# Designing a nanobody against futalosine hydrolase

The target is futalosine hydrolase from the Terrabacteria group.

Target sequence: MNLLVVTAVQAELDALGVDGLVGGVGPVAAAVSTAMALGSGTYDLVLSTGLAGGFAGRAPIGSIVVADTVRWADLGADTDEGFLDLAGLGLAGGDVLASPGGRWVTDALDLPVLTGEILTLSTMTGTDRRGAELASVHPSAVAEAMEGYGVAWAAQAAGVPWAELRAISNLVGRRDRSAWNIPLAFESLRTAVAALVRATVDS

Starting nanobody, numbered sequentially along the chain: DVQLQASGGGSVQAGGSLRLSCVASQNISIFLIVGWYRQVPGSQRERVALIFGDDPFYAGSVEGRFTISRDNAKNSIYLQMNNLKPEDSAVYYCRAARKKEYWGQGTQVTVSS

In silico complex, binder last:
């Protein structure tokens, strides 16, 4: 099985110690980089991976989350009555993508994982008020990051299955870097991705 | 060891149809990936269609014209090719994979204008 591993930054890819693509930060850079890689290679699965923020009570620091769905959660209109997604604007859908590879990833890992929706945001949450709003509007959301929808869209456009796997470095809410645990998250991420790569490589 | 035997290729005029078959020597239900790939001499082998778990995926050049299917009871993988074009001419290879991958021997498809 030919796996394309995509991270946002070199530090994430270096921490994994596997071959992969540094796709860039945010959904646009990730989508373009992934699409270009898929145009120049043959892959069976695209894995979007890296660190993420976990929703309190849903994904604790150090845990591994695998997306059932990926949502571009800030694609819409911010109004005085609340956020309107594409459906609320009367536009065709496409802001939510079901992961064709998510079940395979969770089954291939021989370790505890959490599943649910991973939000893609162009503006990461840095306040408790915004975190609570996202948690209320998206009761199935377990994590937020910046790239997953971009990678997923590029893979779908190329007709290649995809998955998103994240390790939780911090809780969603007020930005308090003293409460983050990046080393623990990278250890969890490396363990999970190594297990997944072994599951794709046939001896 | 798993052996895959591809068949159903042949010559057809543009706009025609062919159905490729690939029979496995063992139960194909254990494979995560089954697929069809094609190669023109001097080019890299390209993905035409695959099934990942239960879901089909297609190259953009064949979407809407080709249909991949799997029949686990018959240990068979199929590619229904409709509205064939001269650019579809190639050797078509079936594949089955989980940890290890297996390839069919290929079947020639020739589409004349």

Every structure and binding outcome here is computed rather than measured.

## Trial 1

L32I+L50A alters two binder leucines: Leu32 in CDR1, which rests against target Trp104, and Leu50 in CDR2, which meets target Pro161. The pair is disfavored by the calculation, so the starting design remains the incumbent. No reliable pose emerges, but alanine may be too short to cover the proline.

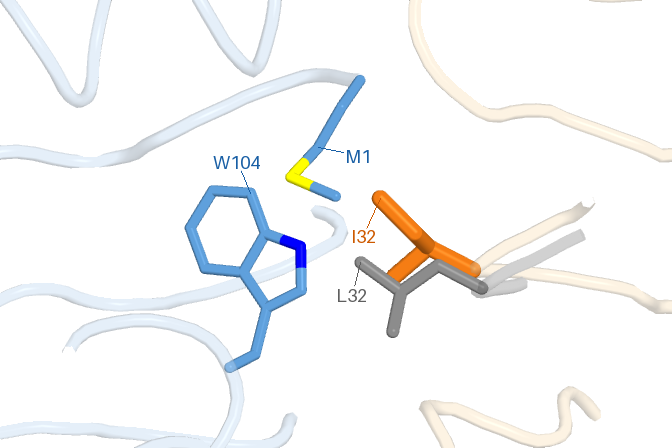
L32I is shown near target Met1 and Trp104, with the old side chain gray, the new one orange and target residues blue. Only one of the repeated predictions is pictured each time, with dashes for its possible hydrogen bonds; the text counts only contacts that most of the models share.

## Trial 2

L32I+F57L repeats the substitution beside target Trp104 and changes CDR2's Phe57, which lies across target Pro100, Gly159, Val160 and Pro161. The predicted effect is negative. The variant's placement is uncertain; leucine plausibly covers this loop surface less fully than a flat ring does.

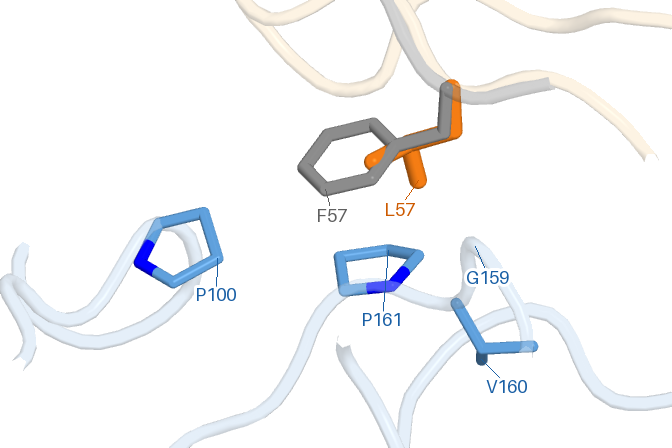
F57L, with the variant laid onto the earlier design's pose, is shown with target Pro100, Gly159, Val160 and Pro161.

## Trial 3

L32N+L50I returns to the binder leucines touching target Trp104 and Pro161. Predicted affinity is lower than the incumbent's, and the new contacts cannot be assigned. A polar amide may be a poor partner for the tryptophan ring, although isoleucine's different branching at position 50 could also matter.

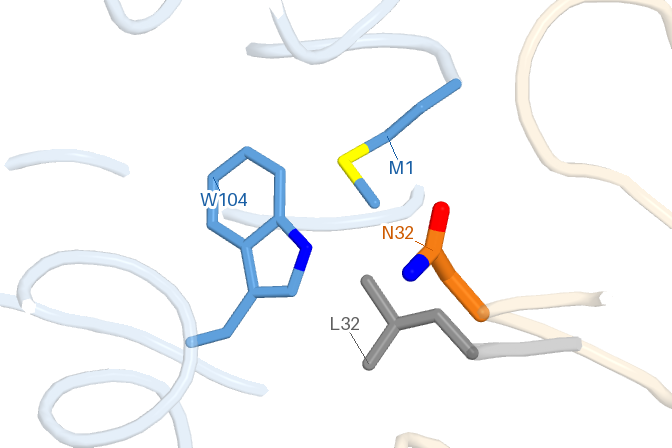
L32N appears beside target Met1 and Trp104.

## Trial 4

D55W+K99Y replaces CDR2's Asp55, which grazes target Pro100, and CDR3's Lys99, which leans on target Asp202. These substitutions are predicted to impair binding. Without a dependable pose, one can only suggest that the rings are hard to accommodate, or that lysine's charge suits the nearby aspartate.

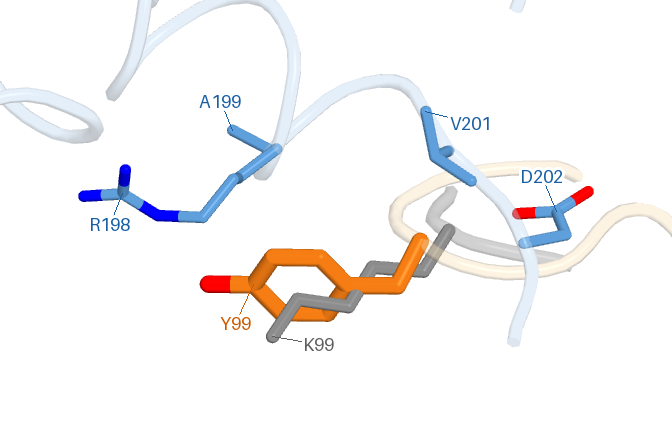
K99Y is drawn with target Arg198, Ala199, Val201 and Asp202.

## Trial 5

F57H+R95K changes the binder ring spanning target Pro100 and Pro161, along with CDR3's Arg95, which forms a salt bridge with target Asp44. The calculation disfavors the variant and leaves its pose unresolved. Histidine is more polar than phenylalanine, and lysine lacks arginine's forked hydrogen-bonding group, so either could be responsible.

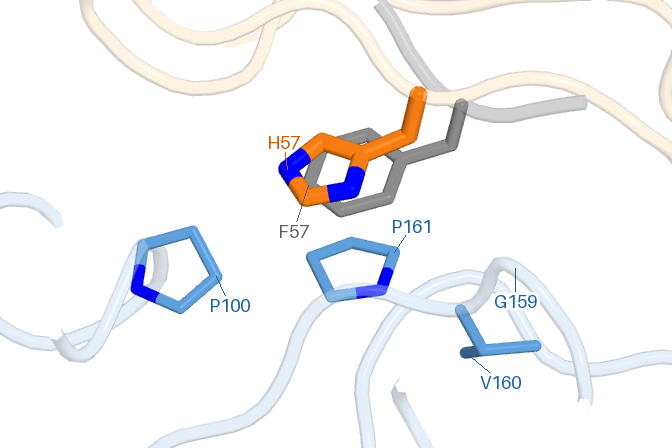
F57H is shown with target Pro100, Gly159, Val160 and Pro161.

## Trial 6

F52A+F57L removes both CDR2 phenylalanines. Phe52 nestles among target Leu45, Gly101, Trp104 and Pro161, sharing that proline with Phe57. Predicted affinity is lower. No trustworthy complex results, but two smaller side chains would probably leave much of this nonpolar patch uncovered.

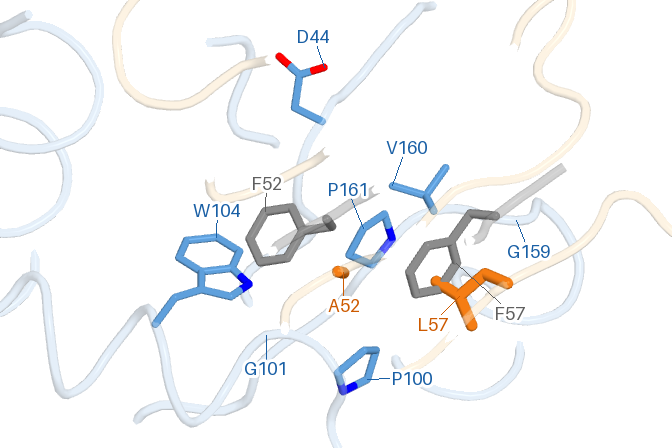
F52A+F57L appears with target Asp44, Pro100, Gly101, Trp104, Gly159, Val160 and Pro161.

## Trial 7

F52W+R98A enlarges the binder ring between target Trp104 and Pro161 and trims CDR3's Arg98, which only brushes target Met1 and Ala199. The predicted effect is negative, with no settled binding geometry. Since the arginine makes so little contact, crowding by the new tryptophan is a reasonable guess.

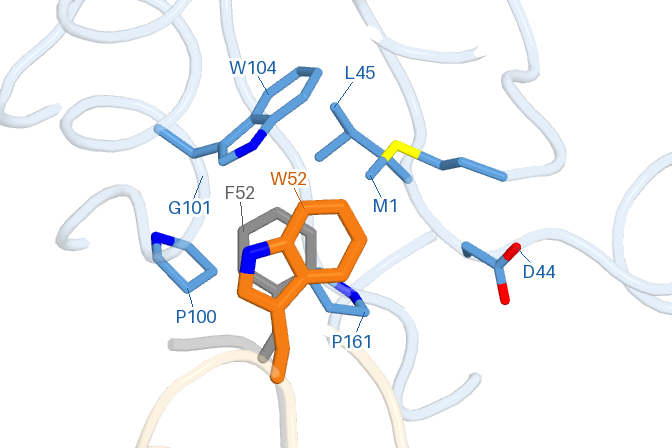
F52W is drawn among target Met1, Asp44, Leu45, Pro100, Gly101, Trp104 and Pro161.

## Trial 8

Y58L+K99Y alters CDR2's Tyr58, in marginal contact with target Ala158 and Gly159, and again replaces the binder lysine against target Asp202. The pair is predicted to impair binding, and its contacts are uncertain. K99Y is shared with Trial 4, which casts suspicion on it without isolating its effect.

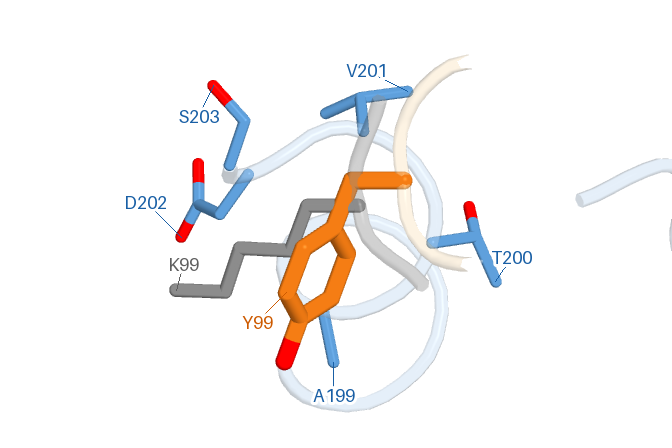
K99Y appears alongside target Ala199, Thr200, Val201, Asp202 and Ser203.

## Trial 9

L32V+G53E shortens the binder leucine on target Trp104 and adds a side chain at CDR2's Gly53, which has no consistent target contact. This variant is favored by the calculation and becomes the incumbent. Val32 still meets the tryptophan, while Glu53 forms a salt bridge with Arg103 on the same target helix. The new charge pair is the likelier source of the gain, though valine may contribute.

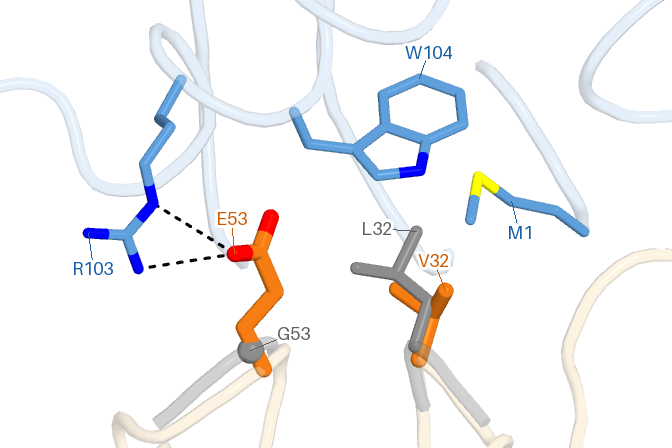
L32V+G53E is shown with target Met1, Arg103 and Trp104.

## Trial 10

E53V+D55F makes two acidic CDR2 residues hydrophobic: Glu53, paired with target Arg103, and Asp55, at the edge of target Pro100. Predicted affinity is far lower, and no credible pose is found. Valine cannot keep the salt bridge, and losing both negative charges near an arginine may compound the cost.

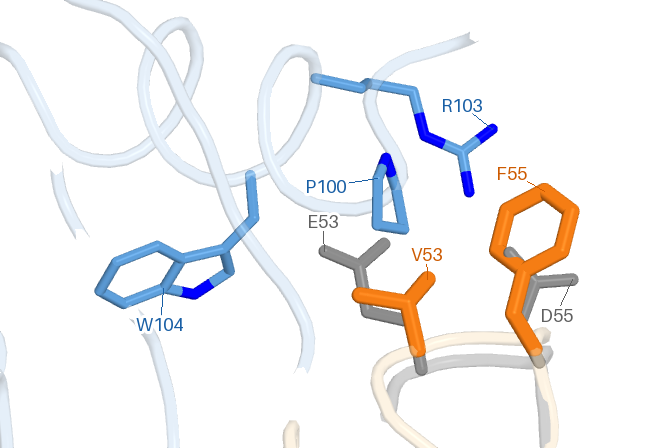
E53V+D55F is drawn with target Pro100, Arg103 and Trp104.

## Trial 11

F57N+R98E replaces the binder ring covering target Pro100 and Gly159 through Pro161, plus binder Arg98, which skims target Met1. The calculation disfavors this combination.

Asn57 retains only the Pro161 contact, while Glu98 makes a hydrogen bond with Met1, backbone to backbone. Binder Phe52, Glu53 and Asp55 also gain packing against target Met1, Trp104 and Pro100, respectively. These scattered additions apparently fail to make up for the ring's broad coverage.

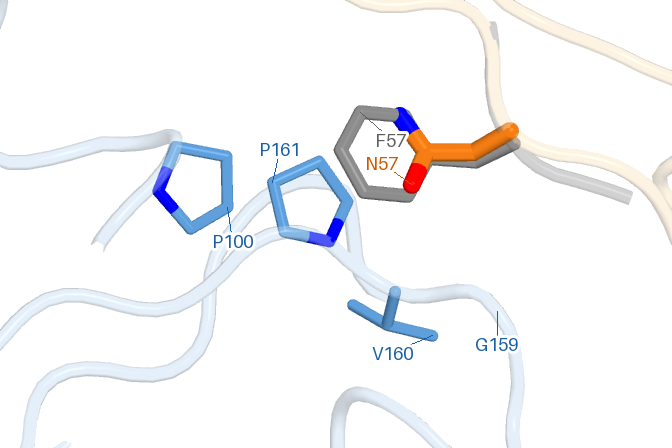
F57N appears with target Pro100, Gly159, Val160 and Pro161.

## Trial 12

F52Y+F57R changes the two binder rings that share target Pro161, adding a hydroxyl to one and exchanging the other for a charged chain. The predicted effect is strongly negative. The pose is unreliable, but burying polar groups against this largely nonpolar surface would probably be costly.

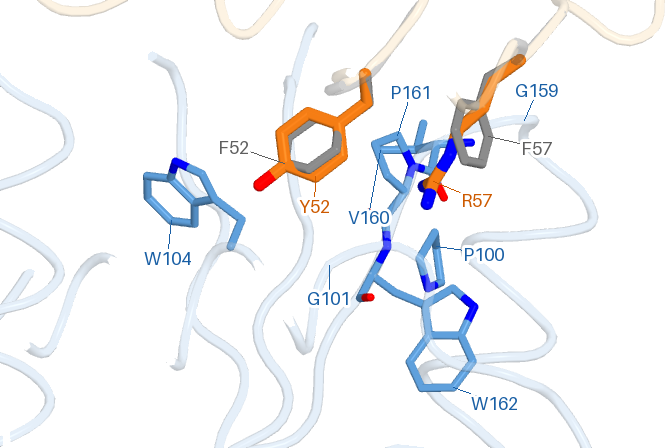
F52Y+F57R, laid onto the earlier design's pose, is shown with target Pro100, Gly101, Trp104 and Gly159 through Trp162.

## Trial 13

F57L+K99V replaces the binder ring on the target's two prolines and binder Lys99, which in this incumbent lies against target Ala199. The variant is predicted to impair binding severely and cannot be placed with confidence. As in Trials 2 and 6, hydrophobicity alone may be insufficient at position 57, though the lost lysine could share the blame.

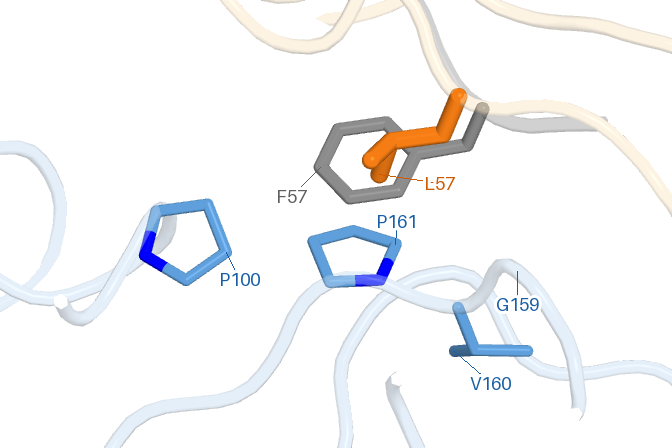
F57L is drawn beside target Pro100, Gly159, Val160 and Pro161.

## Trial 14

V32I+A97V enlarges binder Val32, which touches target Trp104, and CDR3's Ala97, which lacks a stable target partner. Predicted affinity is higher, and both substitutions are carried forward. Ile32 reaches target Met1 as well as Trp104, and Val97 lightly touches Met1, suggesting better nonpolar packing. Ile32 also appears in Trials 1 and 2, so those losses may reflect its companion substitutions or the different background.

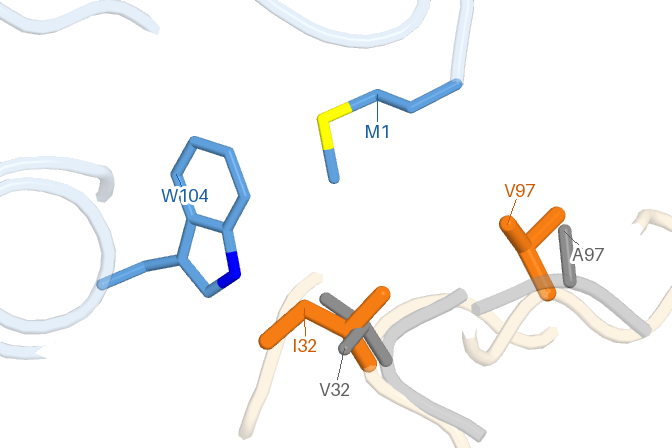
V32I+A97V is shown with target Met1 and Trp104.

## Trial 15

L50M+R98G changes the binder leucine on target Pro161 and removes the side chain of binder Arg98, now without any persistent target contact. The pair is predicted to improve binding and gives the new incumbent. Met50 keeps the proline contact and extends to target Asp44, perhaps because its unbranched chain reaches farther. Gly98 stays unengaged, so contacts do not explain any contribution it makes.

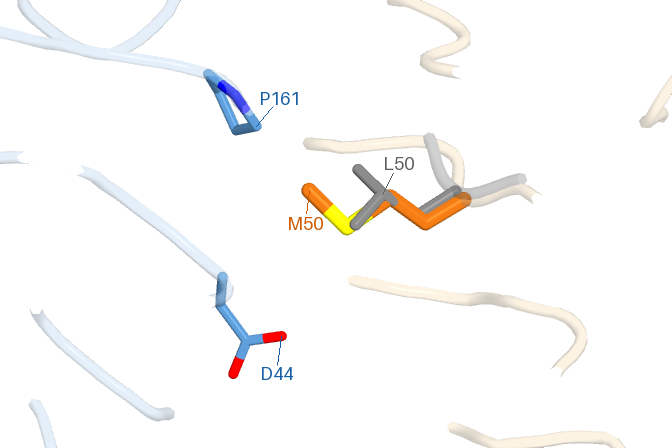
L50M appears with target Asp44 and Pro161.

## Trial 16

I32M+D55Y replaces binder Ile32, now resting on target Trp104 alone, and binder Asp55, which just reaches target Pro100. The calculation strongly disfavors the variant. Met32 contacts target Met1 and Trp104, and Tyr55 sits against Pro100, so the contacts offer no clear explanation. Every aromatic tried at position 55 belongs to a losing pair, hinting that aspartate's charge or small size matters.

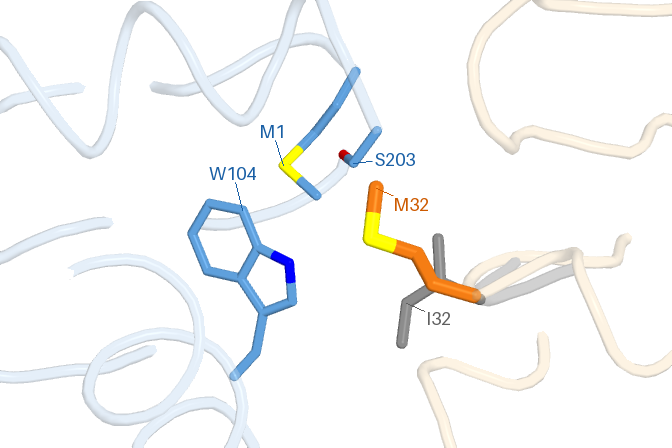
I32M is drawn with target Met1, Trp104 and Ser203.

## What the target wants from a binder

The best design comes from Trial 15 and carries L32I+L50M+G53E+A97V+R98G. Its predicted binding is far better than the starting design's, and its interface is modelled with confidence.

Final sequence: DVQLQASGGGSVQAGGSLRLSCVASQNISIFIIVGWYRQVPGSQRERVAMIFEDDPFYAGSVEGRFTISRDNAKNSIYLQMNNLKPEDSAVYYCRAVGKKEYWGQGTQVTVSS

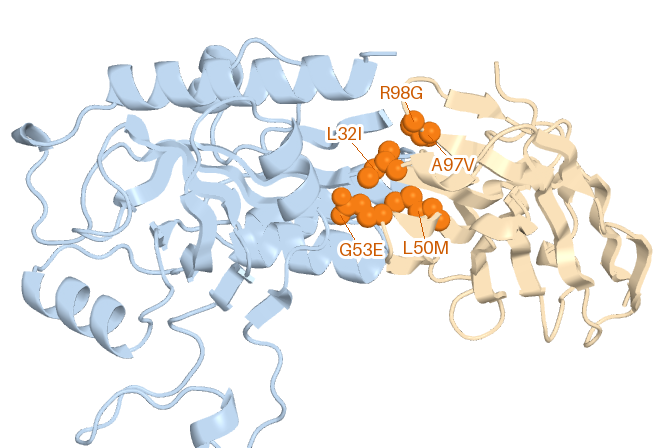
The final complex is shown with the target pale blue, the binder pale orange and side chains that differ from the start as orange spheres.

Because all substitutions come in pairs, preferences at single positions are inferences. The predictions favor a nonpolar center, with binder Phe52 and Phe57 covering the patch around target Pro100, Trp104 and Pro161. Around them, binder Ile32 meets Trp104, Ile33 meets target Met1 and Asp44, and flexible Met50 spans Asp44 and Pro161.

The favored design adds complementary charges: binder Arg95 for target Asp44, and binder Glu53 for target Arg103, despite the like charge of target Asp107 nearby. Framework Arg47 hydrogen-bonds to the backbone of target Ala158 and Gly159. CDR3's Lys99 and Lys100 lie against target Ser203, with Lys99 adding backbone hydrogen bonds.

The predictions argue against resizing or adding polarity to either phenylalanine, placing aromatics at binder position 55, and giving up Glu53 or Lys99. Extra contacts alone do not ensure higher predicted affinity.